Engineer: A tyrosine sits where a loop turns into a strand at this site on the target, a bacterial peptidase S24/S26A/S26B/S26C domain-containing protein. The binder is a nanobody, and both chains are numbered sequentially.

Target: MSGGGCSELEPYALQVKGDSMSPEFWDGCIIIIDPGAQAVNGAYVVIDYDGDTIFRQFIVEGERRYLKALNEEYPVTELTGSFNVRGIVVQRAGRRRSQHKHCV

Starting nanobody: QVQLQESGGGLVQPGGSLRLSCAASGRTDNIDLMSWFRQAPGKEREFVATAAVKKDETFYADSVQGRFTVSRDNAKNTVYLQMNSLKPEDTAVYYCAITIPRRPYGPPNYWGQGTQVTVSS

The predicted pose of the binder on its target:
């Protein structure tokens, strides 16, 4: 690897938008995506489907595949057309901790 | 059209400190994230820290929480990584990355060339 430039195979950080994956992945938290990993049943994915890019849990049941939000207010979507998994979540980054509270 | 240049790497003893800088040249309007990643020999590149520009928040990998601090200088389009209490496992090439919101959930638009940090006695 020569470094620099347009390496789309490297892990990268994203900020979650909306509450569909609450409470585990709240609005505004930072997730780390591995574009080189294969999506397996239960993986959390960033995925292109039906003209949108969204963040969901990838569910496999036999030959059927679904996108499930962790927030149960959102419907489960069956993947019946073309889709592209951009990568899977490998990490949720921690918010900065307050140093002044360690003494109380 | 944007180039990122990291600097501030070097050799330091365990327990020491370094401050990395990443200067962006070119037009960098509307930045979403300014991030630091690192890659040790034979390992995959891994997340270190990020500044979420619009909400003015910072986020960290567990392994660096409390030891590293990311900060920005908006006037200079520069992001910094202050690294304290360095350990041998922090040895890596450190890369900065900038994400500008052209696509939802897209990868970083720009990566730097990297700066070597070596923590060794």
């Amino acid at each position: 690897m020569s470094g620099g430039g347009c390496s789309e195979l490297e892990p990268y950080a994203l900020q979650v938008k909306g509450d569909s994956m609450s409470p585990e992945f709240w609005d505004g938290c930072i997730i780390i995506i591995d574009p080189g990993a294969q999506a397996v049943n239960g993986a959390y994915v960033v995925i292109d489907y039906d003209g949108d890019t969204i963040f969901r849990q990838f569910i496999v049941e036999g030959e059927r595949r679904y996108l499930k939000a962790l927030n149960e207010e959102y419907p489960v979507t069956e993947l019946t057309g073309s889709f592209n998994v951009r990568g899977i979540v490998v990490q949720r980054a921690g918010r900065r901790r307050s140093q002044h509270k360690h003494c109380v | 059209q944007v180039q990122l240049q990291e600097s501030g790497g070097g050799l330091v003893q365990p327990g020491g400190s370094l401050r990395l800088s990443c200067a962006a040249s070119g037009r960098t309007d509307n930045i979403d994230l300014m991030s630091w990643f690192r890659q040790a020999p034979g390992k995959e590149r891994e997340f270190v820290a990020t500044a979420a520009v619009k909400k003015d928040e910072t986020f960290y990998a567990d392994s660096v929480q409390g030891r590293f601090t990311v900060s920005r200088d908006n006037a200079k389009n520069t992001v910094y990584l202050q690294m304290n209490s360095l350990k041998p496992e922090d040895t890596a090439v450190y890369y900065c990355a900038i994400t500008i919101p052209r696509r939802p959930y897209g990868p970083p638009n720009y990566w730097g060339q990297g700066t070597q940090v070596t923590v060794s006695s």

Analyst: That tyrosine is the target's Tyr12, which the binder covers with framework Phe37 and CDR3 prolines. All structures and binding effects here are computed, and only experiments could confirm them. Replaced residues are the binder's, and the partners they touch are the target's.

Engineer: Round one makes P104S, Y105F and G106D in CDR3. Tyr105 nestles among Leu14, Val46 and Phe55 and hydrogen-bonds to the Lys17 backbone, while its neighbours only graze the target. What happens?

Analyst: Predicted binding is greatly reduced, so the start remains the parent. Phe105 keeps the packing but loses the hydrogen bonds, and Asp106 finds no charged partner. Either could contribute.

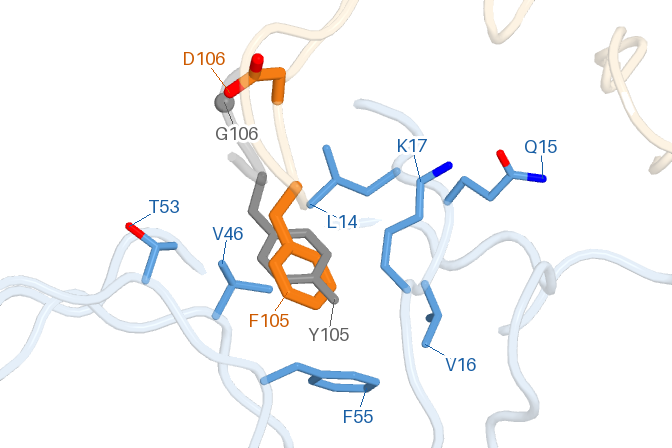
Y105F and G106D near target Leu14, Lys17 and Phe55, with old side chains gray, new ones orange and target residues blue. In every panel, a dashed line is a polar contact in that particular model; a bond that most other predictions lack is treated as absent in the text.

Engineer: What about L33Y, S35V and T50F? In CDR1, Leu33 rests on Ala13 and Leu14, and Ser35 brushes Ala13. CDR2's Thr50 meets Ile30.

Analyst: This variant is far less likely to bind, by the model. Tyr33 moves to Gln15, Phe50 reaches Ala13, and backbone bonds to target Gly94 and Arg96 vanish. The added bulk may push the surfaces apart.

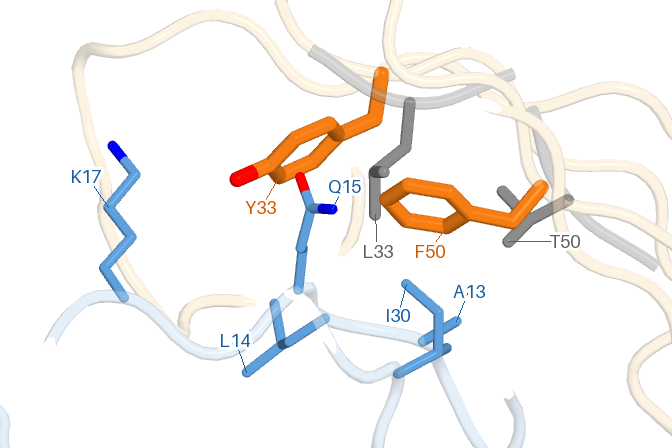
L33Y and T50F beside target Ala13, Gln15 and Ile30.

Engineer: Round three combines E57W, P104H and P107Y. CDR2's Glu57 forms a salt bridge with Arg95, Pro104 grazes Thr53, and Pro107 lies against Tyr12.

Analyst: Predicted binding is sharply reduced, and no reliable pose emerges. Losing the acid or loosening CDR3 could matter, but there are no contacts to judge by.

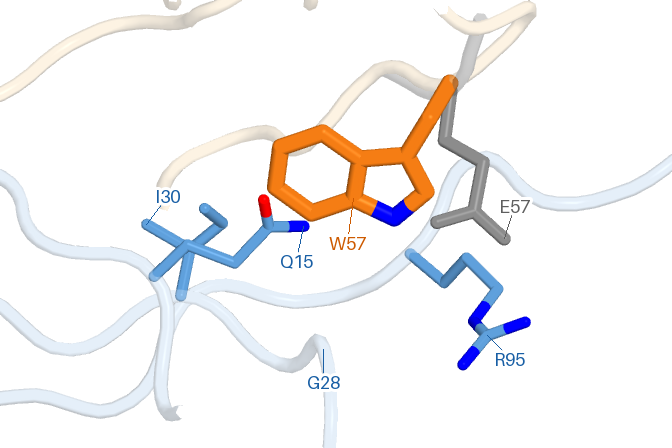
E57W laid onto the parent's pose, near target Ile30 and Arg95.

Engineer: Next, Y105F comes with A52V in CDR2. Tyr105 occupies the Leu14 patch, and Ala52 hardly reaches Gln15.

Analyst: Predicted binding is improved, making this the parent. Val52 packs against Gln15, and binder Thr99 bonds to the Ala13 backbone, while Phe105 has no stable contact. The larger valine and a resettled CDR3 may together offset that loss.

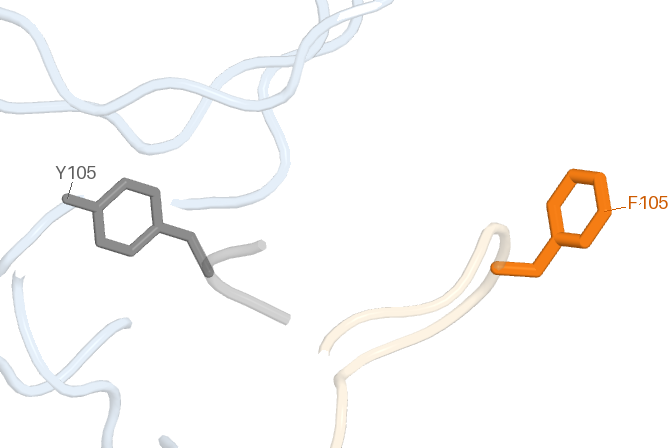
Y105F with the old binder laid onto the new pose, and no target residue close enough to draw.

Engineer: And P104S, P108D and N109V, all in CDR3? Pro104's backbone bonds to Arg86, and Pro108 and Asn109 lean on Tyr12.

Analyst: Predicted binding is essentially unchanged, so the parent stays. Val109 keeps Tyr12, Asp108 lets go, and binder Phe105 takes over the Arg86 bond. The trades seem to cancel.

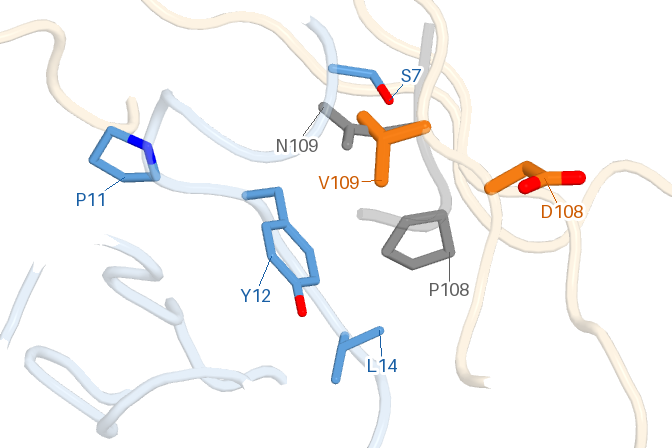
N109V and P108D near target Pro11 and Tyr12.

Engineer: Round six makes L33V, F59Y and P104L. Leu33 touches Ala13, Leu14 and Ile30, and Pro104 bonds to Arg86. CDR2's Phe59 lies across Cys29, Ile30 and the Ala93 to Arg95 loop.

Analyst: The design is much less likely to bind, by the model, and has no dependable pose. A shorter side chain at 33 or a crowded hydroxyl at 59 might hurt, though that is conjecture.

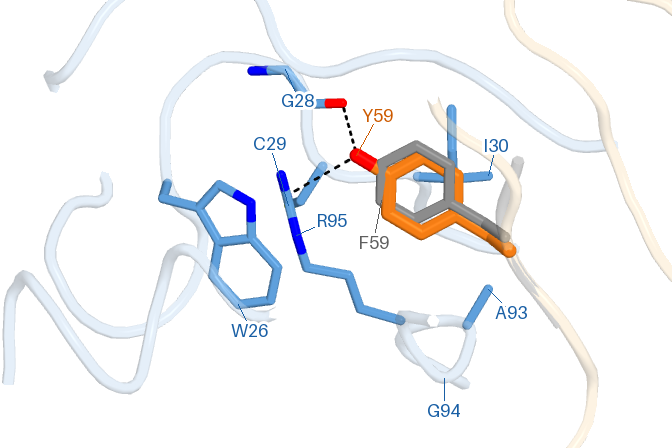
F59Y among target Cys29, Ile30 and Gly94.

Engineer: How do T50D, T99F and R103D fare? Thr50 sits on Ile30. In CDR3, Thr99 bonds to the Ala13 backbone and Arg103 skims Arg86.

Analyst: Predicted binding is heavily reduced, again without a trustworthy pose. An acid suits nonpolar Ile30 poorly, and phenylalanine lacks threonine's hydroxyl, but neither explanation is tested separately.

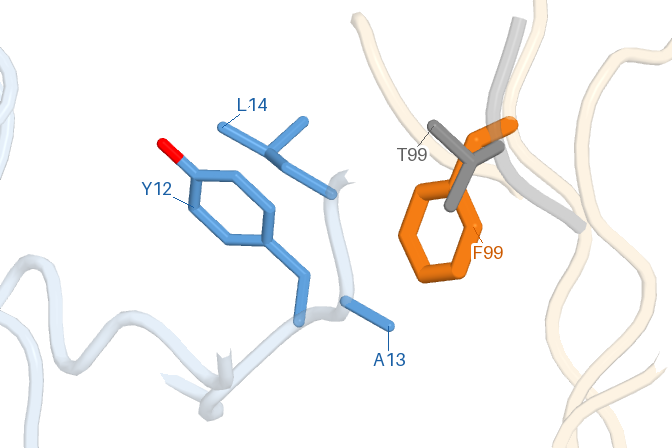
T99F laid onto the parent's pose, beside target Tyr12, Ala13 and Leu14.

Engineer: Round eight brings F59Q, R102K and P107E. Phe59 spans Ile30 and the Gly94 loop, CDR3's Arg102 has no lasting partner, and Pro107 touches Glu8 and Tyr12.

Analyst: There is a large reduction in predicted binding. The pose shifts, Gln59 bonds to the Gly28 and Ile30 backbones but leaves the loop, and Glu107 scarcely meets Tyr12. New polar bonds apparently cannot make up for the lost packing.

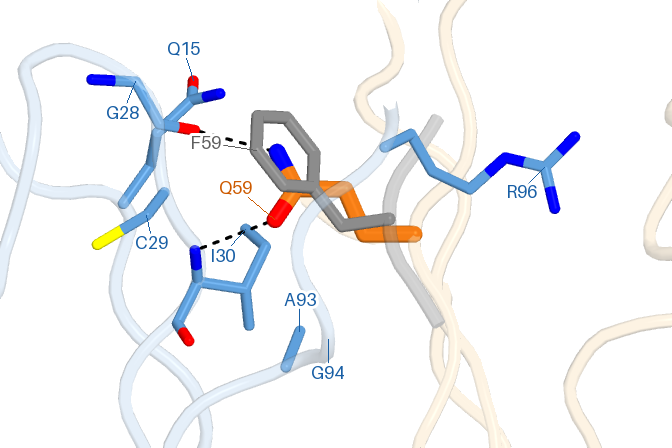
F59Q near target Gly28, Ile30 and Gly94.

Engineer: What of P101Q with F105Y? Neither CDR3 residue holds steadily to the target in this parent.

Analyst: Predicted binding is about unchanged, and the pair is not kept. Gln101 packs on Leu14 and bonds to the Gln15 backbone, while Tyr105 reaches Leu14, Val46 and Thr53. Binder Pro108 leaves Tyr12, perhaps offsetting the gains.

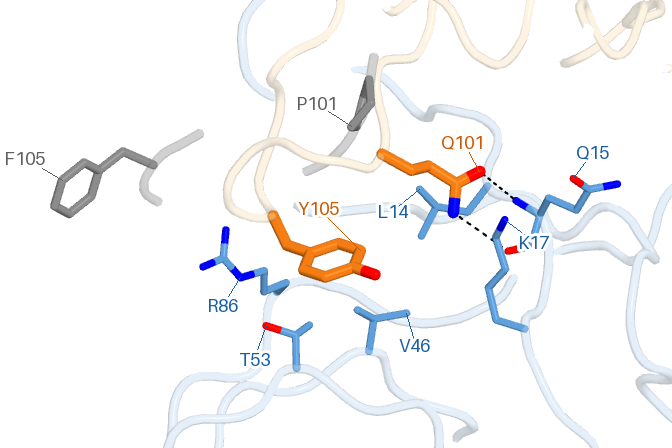
F105Y and P101Q near target Leu14, Gln15 and Val46, with the old binder laid onto the new pose.

Engineer: Round ten has T58S, F59I and P107I. CDR2's Thr58 pairs backbones with Arg96, Phe59 covers Ile30 and the Gly94 loop, and Pro107 contacts Tyr12.

Analyst: By the model, this one is far less likely to bind. Ile59 retains only Ile30 and Ala93, Ile107 slips from Tyr12, and the backbone pairing with Gly94 and Arg96 goes. A flat ring may support that pairing better than a branched chain.

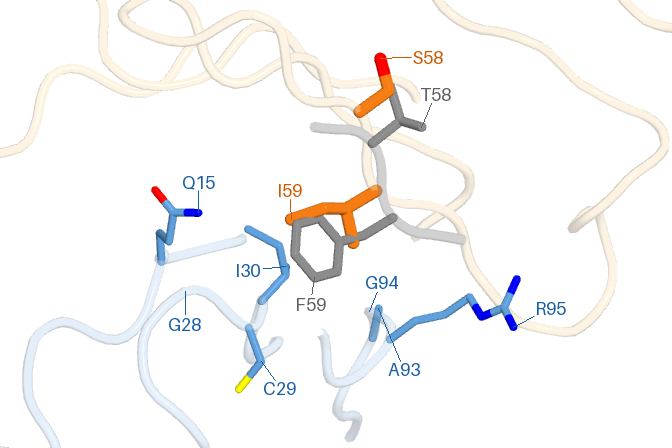
F59I and T58S near target Ile30, Ala93 and Gly94.

Engineer: Now P108D and N109V come with N30G. Pro108 and Asn109 touch Tyr12, and CDR1's Asn30 has no steady partner.

Analyst: Predicted binding is improved, and this becomes the parent. Val109 holds Tyr12, binder Pro104 pairs backbones with Thr53, and Phe105 settles by target Asp48, Gly51 and Asp52. Gly30 and Asp108 make no stable contact. Compared with round five, adding Gly30 or keeping Pro104 seems to matter, perhaps through loop shape.

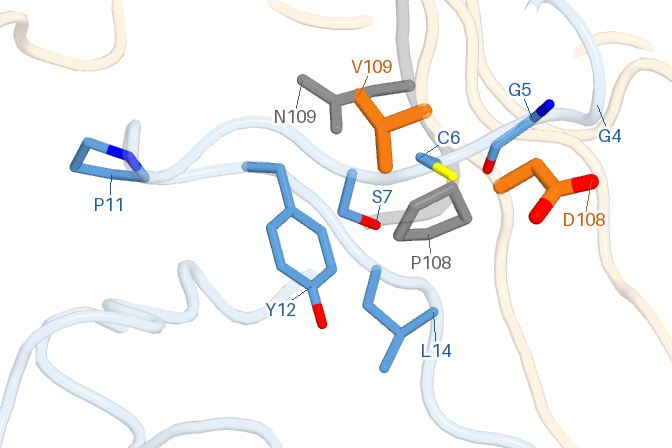
N109V and P108D beside target Ser7, Pro11 and Tyr12.

Engineer: What do P101Q and F105Y do on this parent? Pro101 is still free, but Phe105 now rests by Asp48.

Analyst: They leave predicted binding roughly unchanged and are set aside. Gln101 again engages Leu14 and Gln15, but Tyr105 only brushes Thr53 and Arg86. One foothold seems to be exchanged for another.

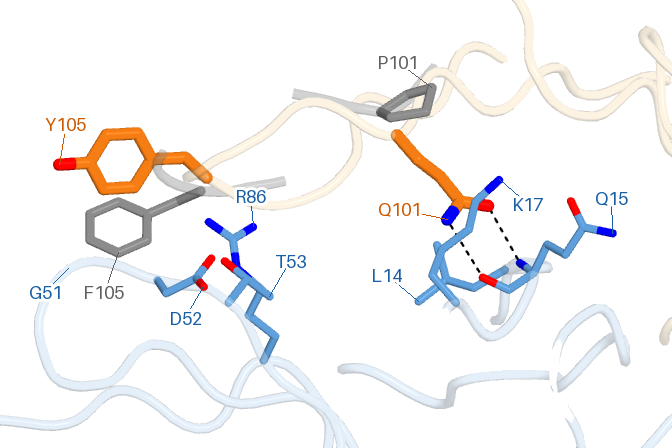
F105Y and P101Q near target Gln15, Thr53 and Arg86.

Engineer: Round thirteen makes S35G, V52P and V109P. Ser35 grazes Ala13, Val52 meets Gln15, and Val109 meets Tyr12.

Analyst: Predicted binding is much the same, so the parent stands. Both prolines keep their predecessors' partners, suggesting that compact nonpolar side chains suffice. Binder Phe37 gains packing, while Thr99 loses its bond to Ala13.

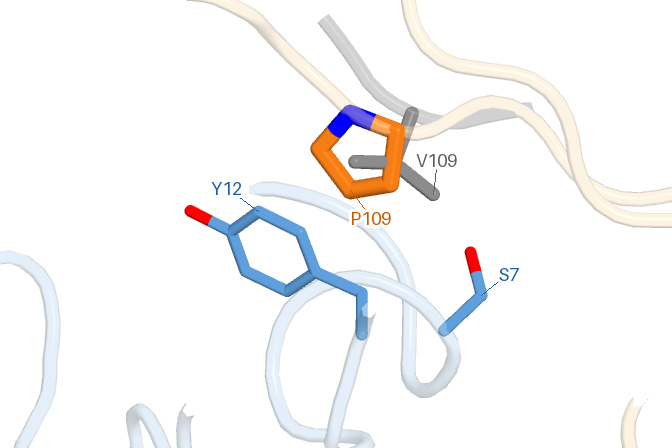
V109P beside target Ser7 and Tyr12.

Engineer: And D32N, F59L and F105W? CDR1's Asp32 forms a salt bridge with Lys17, Phe59 covers Ile30 and the Gly94 loop, and Phe105 lies by Asp48.

Analyst: Predicted binding is greatly reduced. Asn32 bonds to Gln15 instead, Leu59 keeps only Ile30 and Gly94, and Trp105 makes just a backbone bond to Arg86. Binder Glu57 also loses Arg95, so thinner packing and lost charge pairs may both contribute.

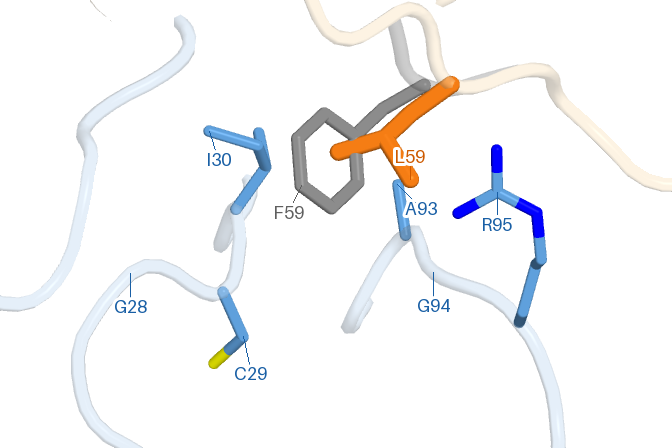
F59L near target Ile30, Gly94 and Arg95.

Engineer: Round fifteen combines P101Q, F105Y and G106D. Pro101 is unengaged, Phe105 sits by Asp48, and Gly106's backbone bonds to Thr53 and Arg86.

Analyst: This design is more likely to bind, by the model, and becomes the parent. Asp106 forms a salt bridge with Arg86, and Gln101 bonds to the Gln15 backbone. Tyr105 settles among Leu14, Val16, Ile54 and Phe55, bonding to the Lys17 backbone. Only G106D separates this from round twelve, so the acid probably helps seat the loop. It made no such bridge in round one, so its value appears to depend on its neighbours.

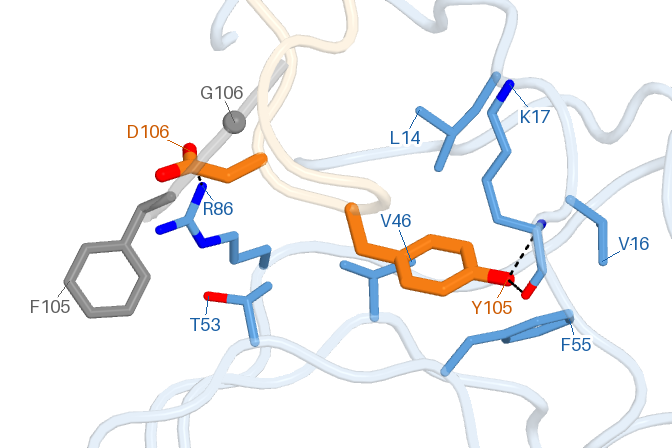
F105Y and G106D near target Leu14, Phe55 and Arg86, with the old binder laid onto the new pose.

Engineer: What about L33Y, E57Q and Y110T? Leu33 covers Ala13 through Gln15 and Ile30, Glu57 pairs with Arg95, and CDR3's Tyr110 has no regular contact.

Analyst: Predicted binding is reduced. Tyr33 adds backbone bonds to Ala13 and Gln15 but leaves Ile30, and neutral Gln57 gives up the salt bridge. Those losses plausibly outweigh the gains.

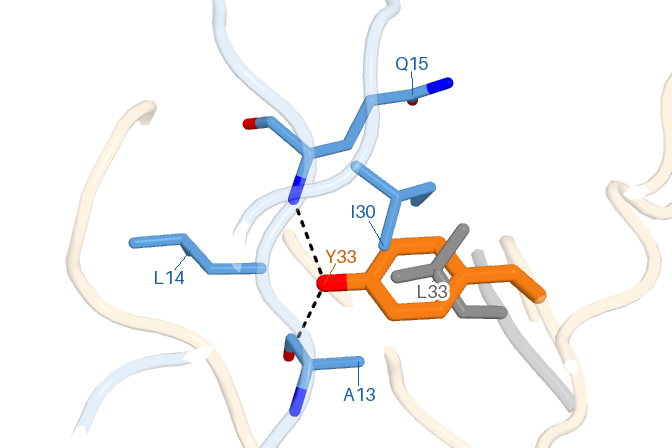
L33Y beside target Ala13, Gln15 and Ile30.

Engineer: Round seventeen pairs F59S with Y105I. Phe59 spans Ile30 and the Gly94 loop, and Tyr105 fills the Leu14 patch while bonding to Lys17.

Analyst: The variant is far less likely to bind, by the model. Ser59 offers only a bond to the Gly94 backbone, and binder Glu57 loses Arg95. Ile105 still packs but drops the Lys17 bond. Losing the ring at 59 is a likely cause, though not isolated.

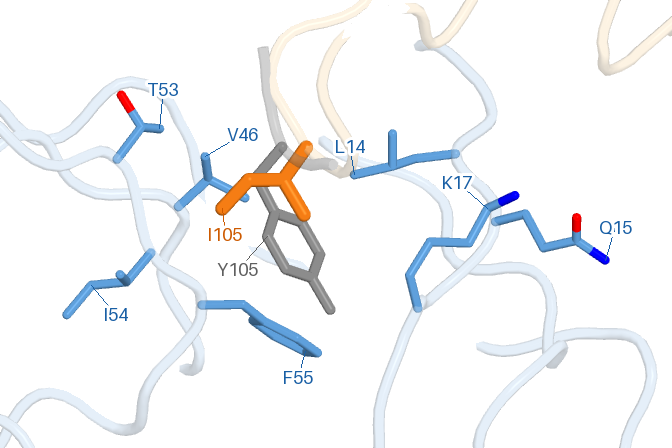
Y105I among target Leu14, Val46 and Phe55.

Engineer: Which design comes out best?

Analyst: The one from round fifteen, whose predicted binding is greatly improved over the start, with a confidently modelled interface. It carries N30G, A52V, P101Q, G106D, P108D and N109V, with Tyr105 restored.

Final nanobody: QVQLQESGGGLVQPGGSLRLSCAASGRTDGIDLMSWFRQAPGKEREFVATAVVKKDETFYADSVQGRFTVSRDNAKNTVYLQMNSLKPEDTAVYYCAITIQRRPYDPDVYWGQGTQVTVSS

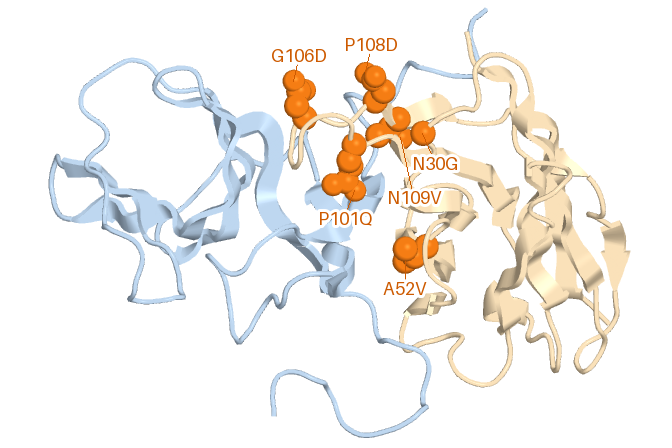
The final complex, with the target pale blue, the binder pale orange and side chains that differ from the start as orange spheres.

Engineer: So what does this target want from a binder?

Analyst: The predictions favor nonpolar cover along the target's strand from Tyr12 to Leu14, supplied by binder Leu33, Phe37, Pro107 and a compact residue at 109. Thr99 and Gln101 add hydrogen bonds to the exposed backbone.

Around target Ile30 and the Gly94 loop, they favor Phe59, with the backbones of binder residues 58 and 60 paired to the loop. Every variant replacing Phe59 has greatly reduced predicted binding, although each carries other replacements too.

They also favor acids facing the target's arginines: Glu57 at Arg95, and Asp106 at Arg86 when accompanied by Gln101 and Tyr105. That tyrosine suits the Leu14 and Phe55 patch, though phenylalanine is tolerated in some parents.

On the evidence of combined replacements, the predictions argue against bulky rings at binder positions 33, 50 and 99, removing the acid at 57, replacing Pro107, and trading broad packing for scattered hydrogen bonds.